Client: My target is a DinB-like domain-containing protein from Chloroflexota, and a 72-residue minibinder covers one patch of its surface. I'd like to know what that patch looks like, then go through some mutations. The sequences come first.

Target: MESNELIIDGLGRVNQLLHRVLKDLPFEMLNEMPSKDTNSISWLLWHLTRVQDHHLSDLEGVPQLWVSSNFYAQFEMDPNGDETGNGHTIEQVKAFNVKDSMLLTRYNDAVFARAKRYLPQLTCKDFNRVLDEPQYDPMPTVGVRLVSVLSDNTQHVGQALFVRGMLQGFGWRV

Starting binder: NISDDDEDKALMAVLEEVYKADNGVFEVDEEEAADWAFDPDNSENVPDYLKEYIEEKGLDREELLELIKKFR

Consultant: The patch is mostly helical, with one loop residue, Asn70. It mixes three kinds of chemistry. Leu65, Phe71, Met102, Ala110 and Ala113 are nonpolar. Ser68, Ser69, Asn70 and Gln74 are polar. Arg106, Arg114, Lys116 and Arg117 are positively charged, with Asp109 as a negative neighbour. The binder lays its helix 1 along this surface, and Tyr49 on its helix 4 adds a contact at Met102, Arg106 and Asp109. Everything here, structures and verdicts alike, comes from computation; nobody has measured binding.

Client: The first mutant pairs E17S with K20R, both on helix 1. What do the old residues do?

Consultant: Binder Glu17 packs against target Leu65, Ala110 and Arg114 and forms a salt bridge with Arg114. Binder Lys20 sits near Arg117, a like charge. The mutant is a far poorer predicted binder than the starting design, which stays the reference. The model gives no trustworthy placement for the new residues. A likely factor is that serine has no charge to offer Arg114, though K20R changes too.

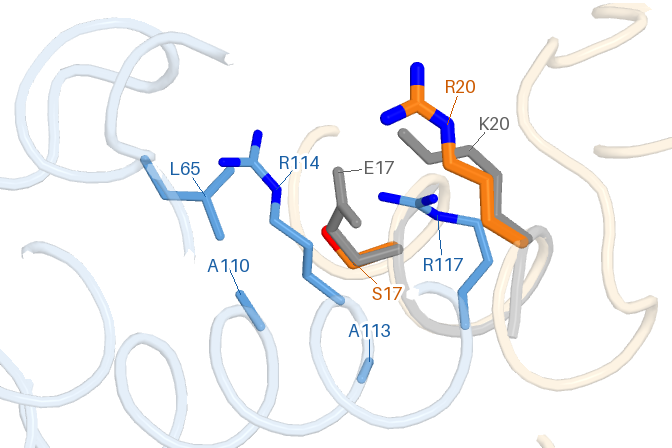
Mutations E17S and K20R, with the old side chains gray, the new ones orange, and target residues including Leu65, Arg114 and Arg117 blue. In every panel, a dashed line is a polar contact in that particular model; the description keeps to bonds found in a majority of the models.

Client: Next is E16T on helix 1 with R72Q at the chain's end.

Consultant: Neither Glu16 nor Arg72 has a steady contact with the target. This mutant is predicted to boost binding, so both mutations carry forward into the best design so far. Thr16 and Gln72 don't touch the target steadily either. Elsewhere, binder Lys9 gains a hydrogen bond to the backbone of Ser68, and Val14 now packs on Ala110. Those gains may contribute, but the contacts don't show how the mutations bring them about, or which one matters.

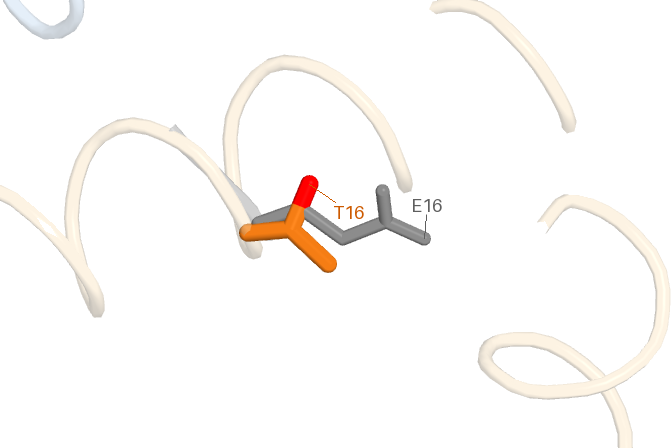
Mutation E16T, with no target residue close enough to be drawn.

Client: Then A13L on helix 1, together with F26K in a loop?

Consultant: Ala13 lightly touches target Ser69 and Phe71, while Phe26 makes slight contact with Arg117 and Gln121. By the model, this mutant is much less likely to bind than the best design so far, which is kept. Neither new residue has a reliable pose. Leucine may be too bulky beside Phe71, and a lysine near Arg117 brings like charges together; the pair can't separate these effects.

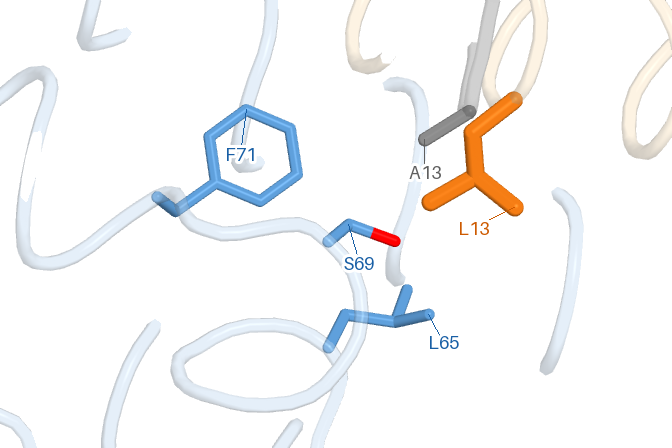
Mutation A13L near target residues Leu65, Ser69 and Phe71.

Client: What about E7A and E17R, two charge changes on helix 1?

Consultant: Glu7 forms a salt bridge with target Arg106. Glu17 forms another with Arg114 and packs on Leu65 as well. Together the mutations are computed to be strongly unfavorable, and the best design so far is unchanged. The new contacts can't be read with confidence. The probable reason is charge: alanine gives Arg106 no partner, and arginine at 17 would face Arg114 with the same sign.

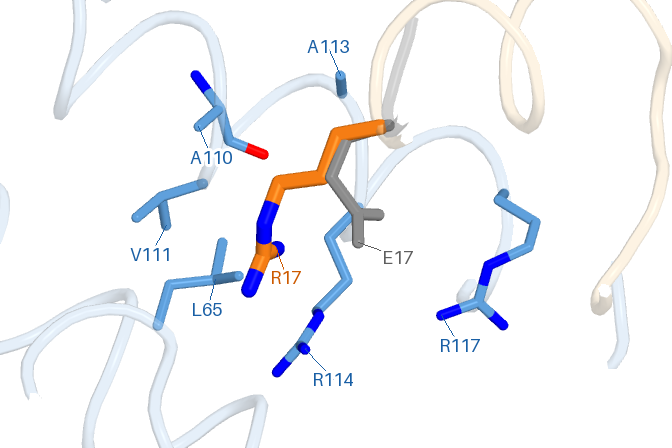
Mutation E17R near target residues including Leu65, Ala110 and Arg114.

Client: A gentler pair, by the look of it: E7D with K9R. Both keep their charge.

Consultant: Glu7 pairs with Arg106. Lys9 packs on Ser69 and Asn70, and hydrogen-bonds to Asn70 and to the backbone of Ser68. The predicted affinity is about the same, so the best design so far stays as it is. Asp7 keeps the salt bridge. Arg9 keeps the packing but not the hydrogen bonds, and two contacts disappear elsewhere: Asp6 to Asn70 and Val14 to Ala110. Preserved charge may explain the tolerance, although the contacts alone would suggest some loss.

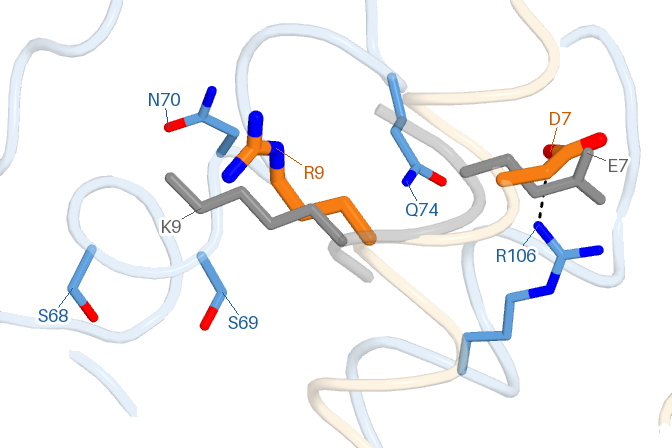
Mutations K9R and E7D near target residues including Ser68, Asn70 and Arg106.

Client: Now V14E on helix 1 and Y49W on helix 4.

Consultant: Val14 packs on target Arg106 and Ala110. Tyr49 packs on Met102, Thr105, Arg106 and Asp109, with a hydrogen bond to Asp109. The double mutant is expected to reduce affinity by a large margin, so it is set aside. No dependable pose shows where Glu14 or Trp49 goes. One plausible cost is placing a charged side chain where valine packs on Ala110, but Y49W may share the blame.

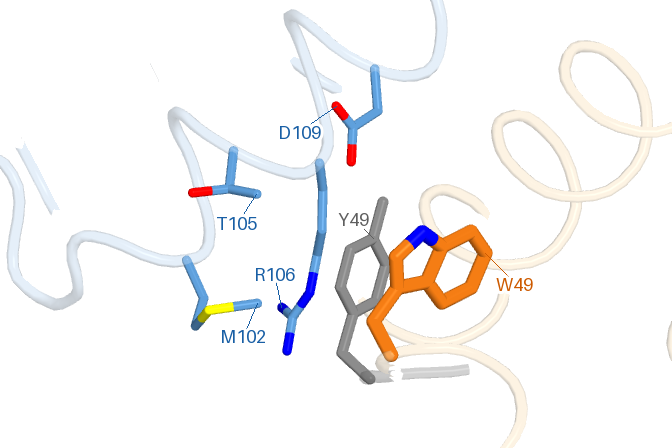
Mutation Y49W near target residues Met102, Thr105, Arg106 and Asp109.

Client: How does A10D with E17K fare?

Consultant: Ala10 packs on target Phe71 and Gln74, and Glu17 has its salt bridge with Arg114 and its packing on Leu65. Binding is predicted to diminish sharply, and the best design so far stands. The new side chains have no reliable placement. Lysine would put a positive charge where Glu17 meets Arg114, and aspartate would bring a charge to Phe71; either could hurt.

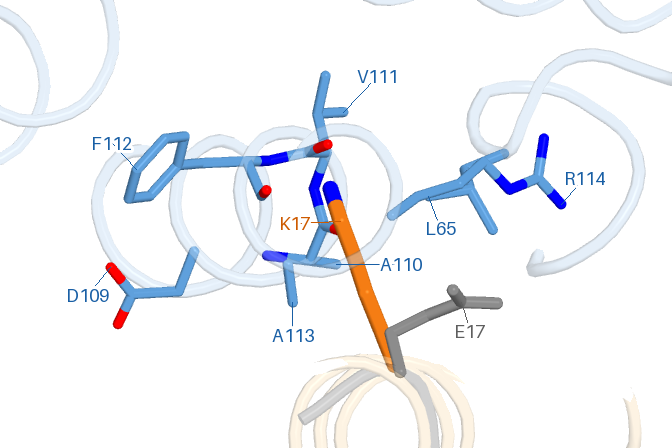
Mutation E17K near target residues including Leu65, Ala110 and Arg114.

Client: V14I and E17D look conservative. Does the site accept them?

Consultant: Val14 rests on Arg106 and Ala110; Glu17 packs on Leu65 and Arg114 and pairs with the latter. Conservative or not, the mutant is a far poorer predicted binder, and nothing carries forward. Its contacts are too uncertain to describe. Aspartate keeps the negative charge but is shorter, so it may not reach Arg114 as well. V14I could also contribute.

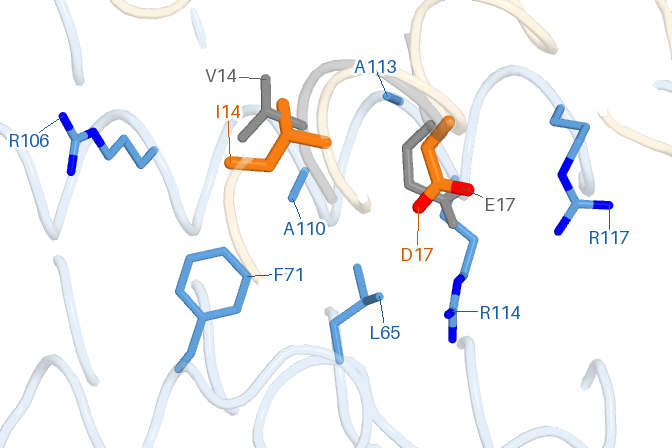
Mutations E17D and V14I near target residues including Leu65, Arg106, Ala110 and Arg114.

Client: Moving along helix 1 and into the loop: A21N and F26L.

Consultant: Ala21 packs on target Ala113 and Lys116, and Phe26 lightly touches Arg117 and Gln121. The model finds this combination highly unfavorable, leaving the best design so far in place. It offers no firm pose for Asn21 or Leu26. Asparagine is larger and more polar than alanine, which may suit Ala113 poorly, but the effect of F26L isn't isolated.

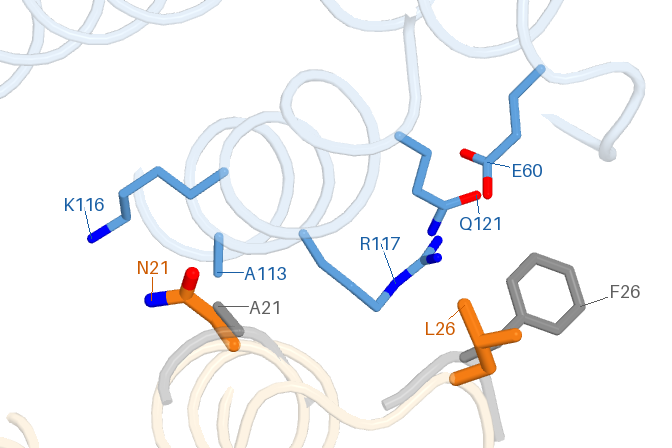
Mutations A21N and F26L near target residues including Ala113, Lys116 and Arg117.

Client: And E17G with F26A, which both trim a side chain?

Consultant: Glu17 supplies the salt bridge to Arg114 and packs on Leu65. Phe26 has only its slight contact with Arg117 and Gln121. The trimmed mutant is far less likely to bind, by the model, and is not kept. Its interface isn't confidently placed. Glycine has no side chain to pair with Arg114, which is a likely part of the loss.

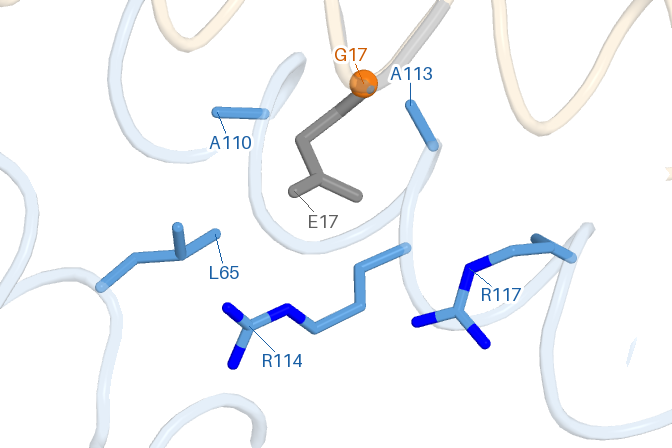
Mutation E17G near target residues including Leu65, Ala110 and Arg114.

Client: Here Y49W appears again, this time with L11I.

Consultant: Leu11 packs on target Arg106. Tyr49 packs on Met102, Thr105, Arg106 and Asp109 and hydrogen-bonds to Asp109. The mutant is a poorer predicted binder, by a plain rather than a large margin, and the best design so far remains. Ile11 still packs on Arg106. Trp49 keeps Met102, Arg106 and the hydrogen bond, but its packing on Thr105 and Asp109 is gone. Tryptophan's larger ring system may fit this spot less well.

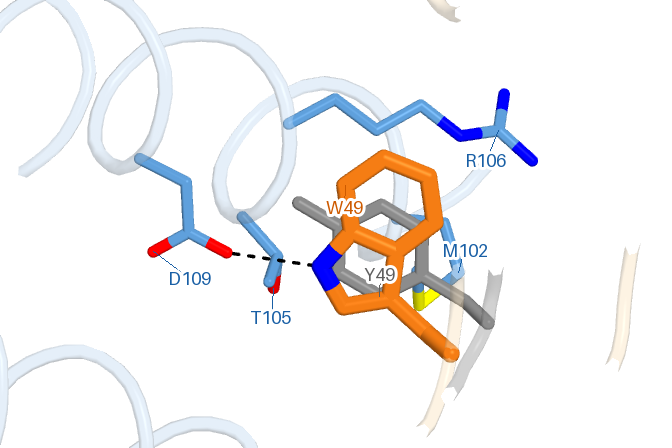
Mutation Y49W near target residues Met102, Thr105, Arg106 and Asp109.

Client: V14I also returns, now beside S3L in the N-terminal loop.

Consultant: Ser3 grazes target Gln74, and Val14 packs on Arg106 and Ala110. The computed result is much worse than the best design so far, which holds its place. Here the new contacts are visible: Leu3 grazes Ala73 as well as Gln74, and Ile14 adds Phe71 to its packing. Elsewhere, Lys9 loses its hydrogen bond to Asn70 and Ala10 its packing on Gln74. Those losses may matter, but the contacts don't account for so large a drop.

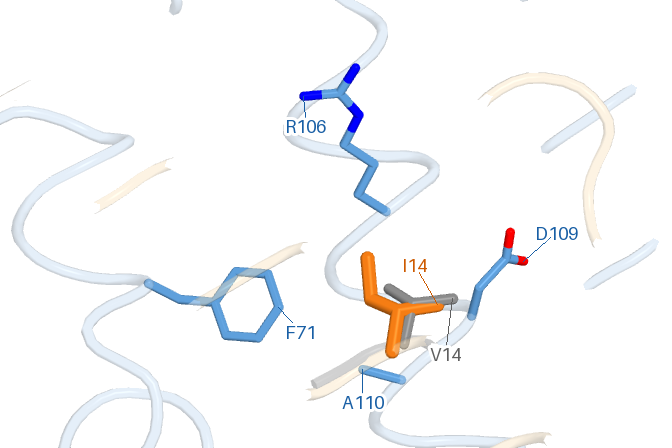
Mutation V14I near target residues Phe71, Arg106, Asp109 and Ala110.

Client: What happens with A13E and K20I?

Consultant: Ala13 makes slight contact with Ser69 and Phe71. Lys20 packs on target Arg117 despite the like charge. This pair is predicted to weaken binding greatly, so neither mutation is kept. The model can't place the new residues confidently. Glutamate is bigger than alanine and charged, a doubtful match for Phe71. Removing the like charge at 20 doesn't rescue the mutant.

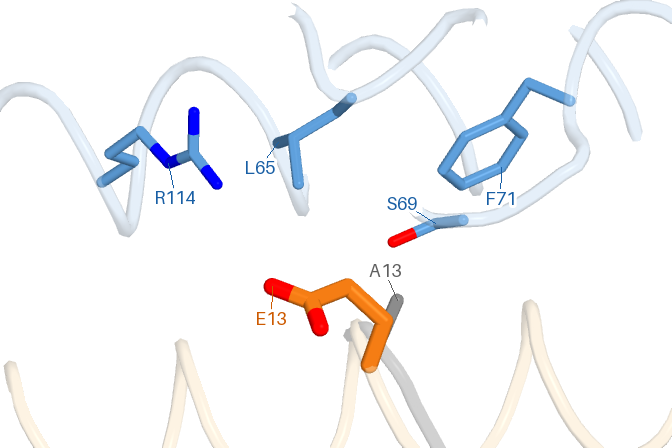
Mutation A13E near target residues Leu65, Ser69, Phe71 and Arg114.

Client: Two alanines grow next: A10L and A21Y.

Consultant: Ala10 packs on target Phe71 and Gln74, Ala21 on Ala113 and Lys116. Affinity is expected to fall heavily, and the best design so far is retained. No confident arrangement emerges for either larger side chain. Bulk is the natural suspect, since both alanines already sit against the target, but the two positions can't be told apart here.

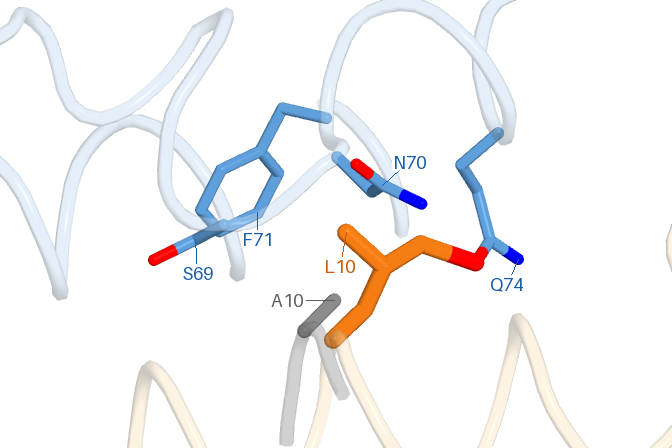
Mutation A10L near target residues Ser69, Asn70, Phe71 and Gln74.

Client: K9Q with Y49N swaps in two smaller polar residues.

Consultant: Lys9 hydrogen-bonds to Asn70 and to the backbone of Ser68, and packs on Ser69 and Asn70. Tyr49 packs on four target residues, Met102 among them, and hydrogen-bonds to Asp109. The mutant is a far poorer predicted binder and is dropped. Its new contacts can't be trusted. Asparagine lacks tyrosine's aromatic ring, so reduced packing at Met102 is a reasonable guess; K9Q may add to the harm.

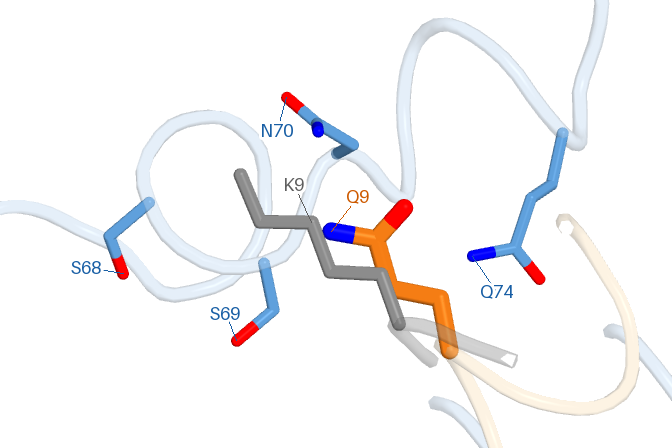
Mutation K9Q near target residues Ser68, Ser69, Asn70 and Gln74.

Client: And A10G with F26K?

Consultant: Ala10 packs on Phe71 and Gln74, while Phe26 lightly touches Arg117 and Gln121. This mutant is computed to be favorable, and both mutations join the best design so far. Gly10 now only skims Ser69, Phe71 and Gln74, and Lys26 has slight contact with Arg117 alone. The contacts don't explain the gain: they get lighter, and Lys26 carries the same charge as Arg117. Neither mutation can claim the credit.

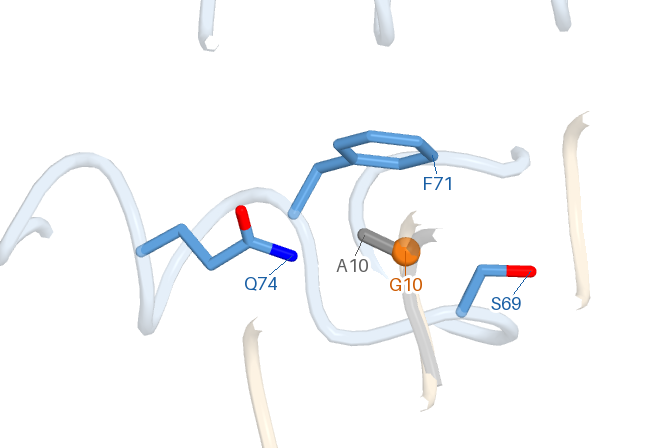
Mutation A10G near target residues Ser69, Phe71 and Gln74.

Client: With those in place, what do K9A and K20L do?

Consultant: Lys9 hydrogen-bonds to the backbone of Ser68 and packs on Ser69 and Asn70; Lys20 packs on Arg117, a like charge. The model rates the mutant less likely to bind, so the best design so far is unchanged. Ala9 barely reaches Ser69 and Asn70, while Leu20 still packs on Arg117. Ile2 gains packing on Gln74, but Glu7 loses its salt bridge with Arg106. Alanine can't replace lysine's side-chain hydrogen bond, a likely part of the decline.

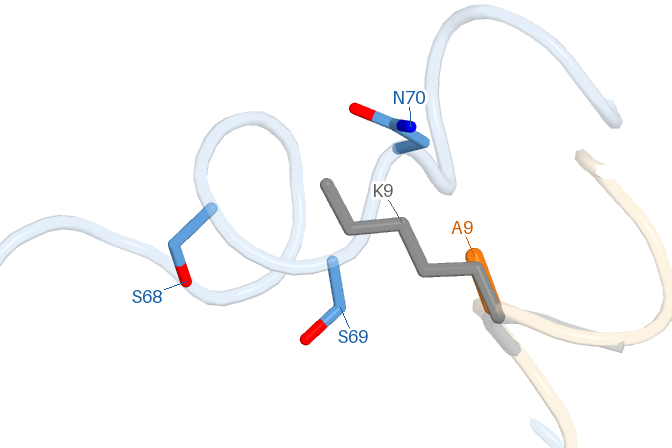
Mutation K9A near target residues Ser68, Ser69 and Asn70.

Client: Then N1S at the N-terminus and V18T on helix 1.

Consultant: Asn1 has no steady target contact, and Val18 only brushes Ala113. Even so, the pair is predicted to diminish binding, and it is not adopted. Ser1 and Thr18 behave at the surface much as the old residues do. The visible change is elsewhere: Glu7 loses its salt bridge with Arg106. That may account for some of the decline, though the contacts don't show why it happens.

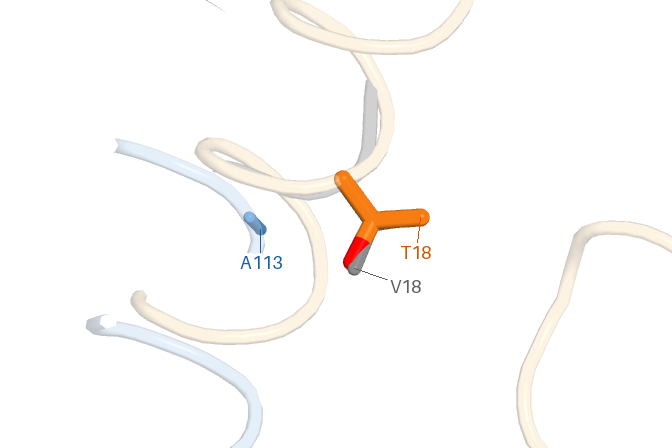
Mutation V18T near target residue Ala113.

Client: So which design stands at the end?

Consultant: The one carrying E16T, R72Q, A10G and F26K. It is a far better predicted binder than the starting design, and its modelled interface is confident.

Final design: NISDDDEDKGLMAVLTEVYKADNGVKEVDEEEAADWAFDPDNSENVPDYLKEYIEEKGLDREELLELIKKFQ

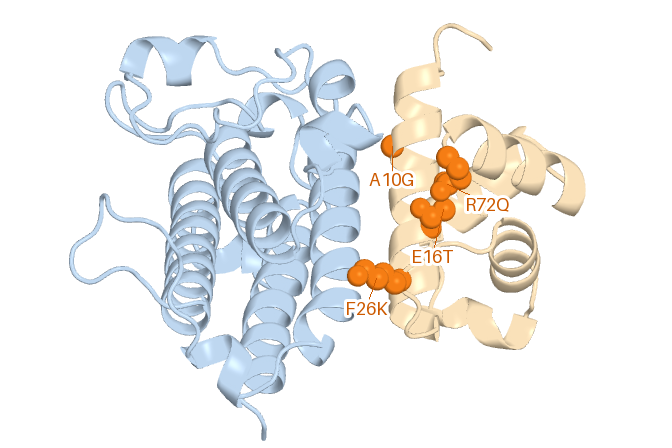
The whole final complex, with the target pale blue, the binder pale orange, and the side chains that differ from the start shown as orange spheres.

Client: What does this target want from a binder, then?

Consultant: The predictions favor acidic side chains opposite the arginines. At 17, glutamate faces Arg114, and every mutant that replaces it, even with aspartate, scores far poorer, though always alongside a second mutation. At 7, an acid pairs with Arg106, and aspartate appears acceptable.

At 9, they favor a long, positively charged side chain near Ser68, Ser69 and Asn70. Arginine is tolerated beside E7D, while the mutants with glutamine or alanine do worse. At 49, tyrosine looks best: both mutants with tryptophan and the one with asparagine are poorer.

Along helix 1, small residues suit the close contacts. Position 10 holds glycine in the final design, while the mutants with leucine or aspartate fall far behind. Alanine remains the safer choice at 13 and 21, where larger or more polar replacements accompany large losses. Valine at 14 is also best left alone, since isoleucine fails to help in two different pairings and glutamate in another. Leucine at 11 and lysine at 20 stay too, but their partners leave the evidence less clear.

What to avoid, then, is positive charge at 17, bulk at 10, 13 or 21, and loss of the polar contacts made by 9. Residues away from the interface deserve attention as well: E16T and R72Q come with a predicted gain without touching the target steadily. Because mutations arrive in pairs, most of these lessons are strong hints rather than isolated proofs.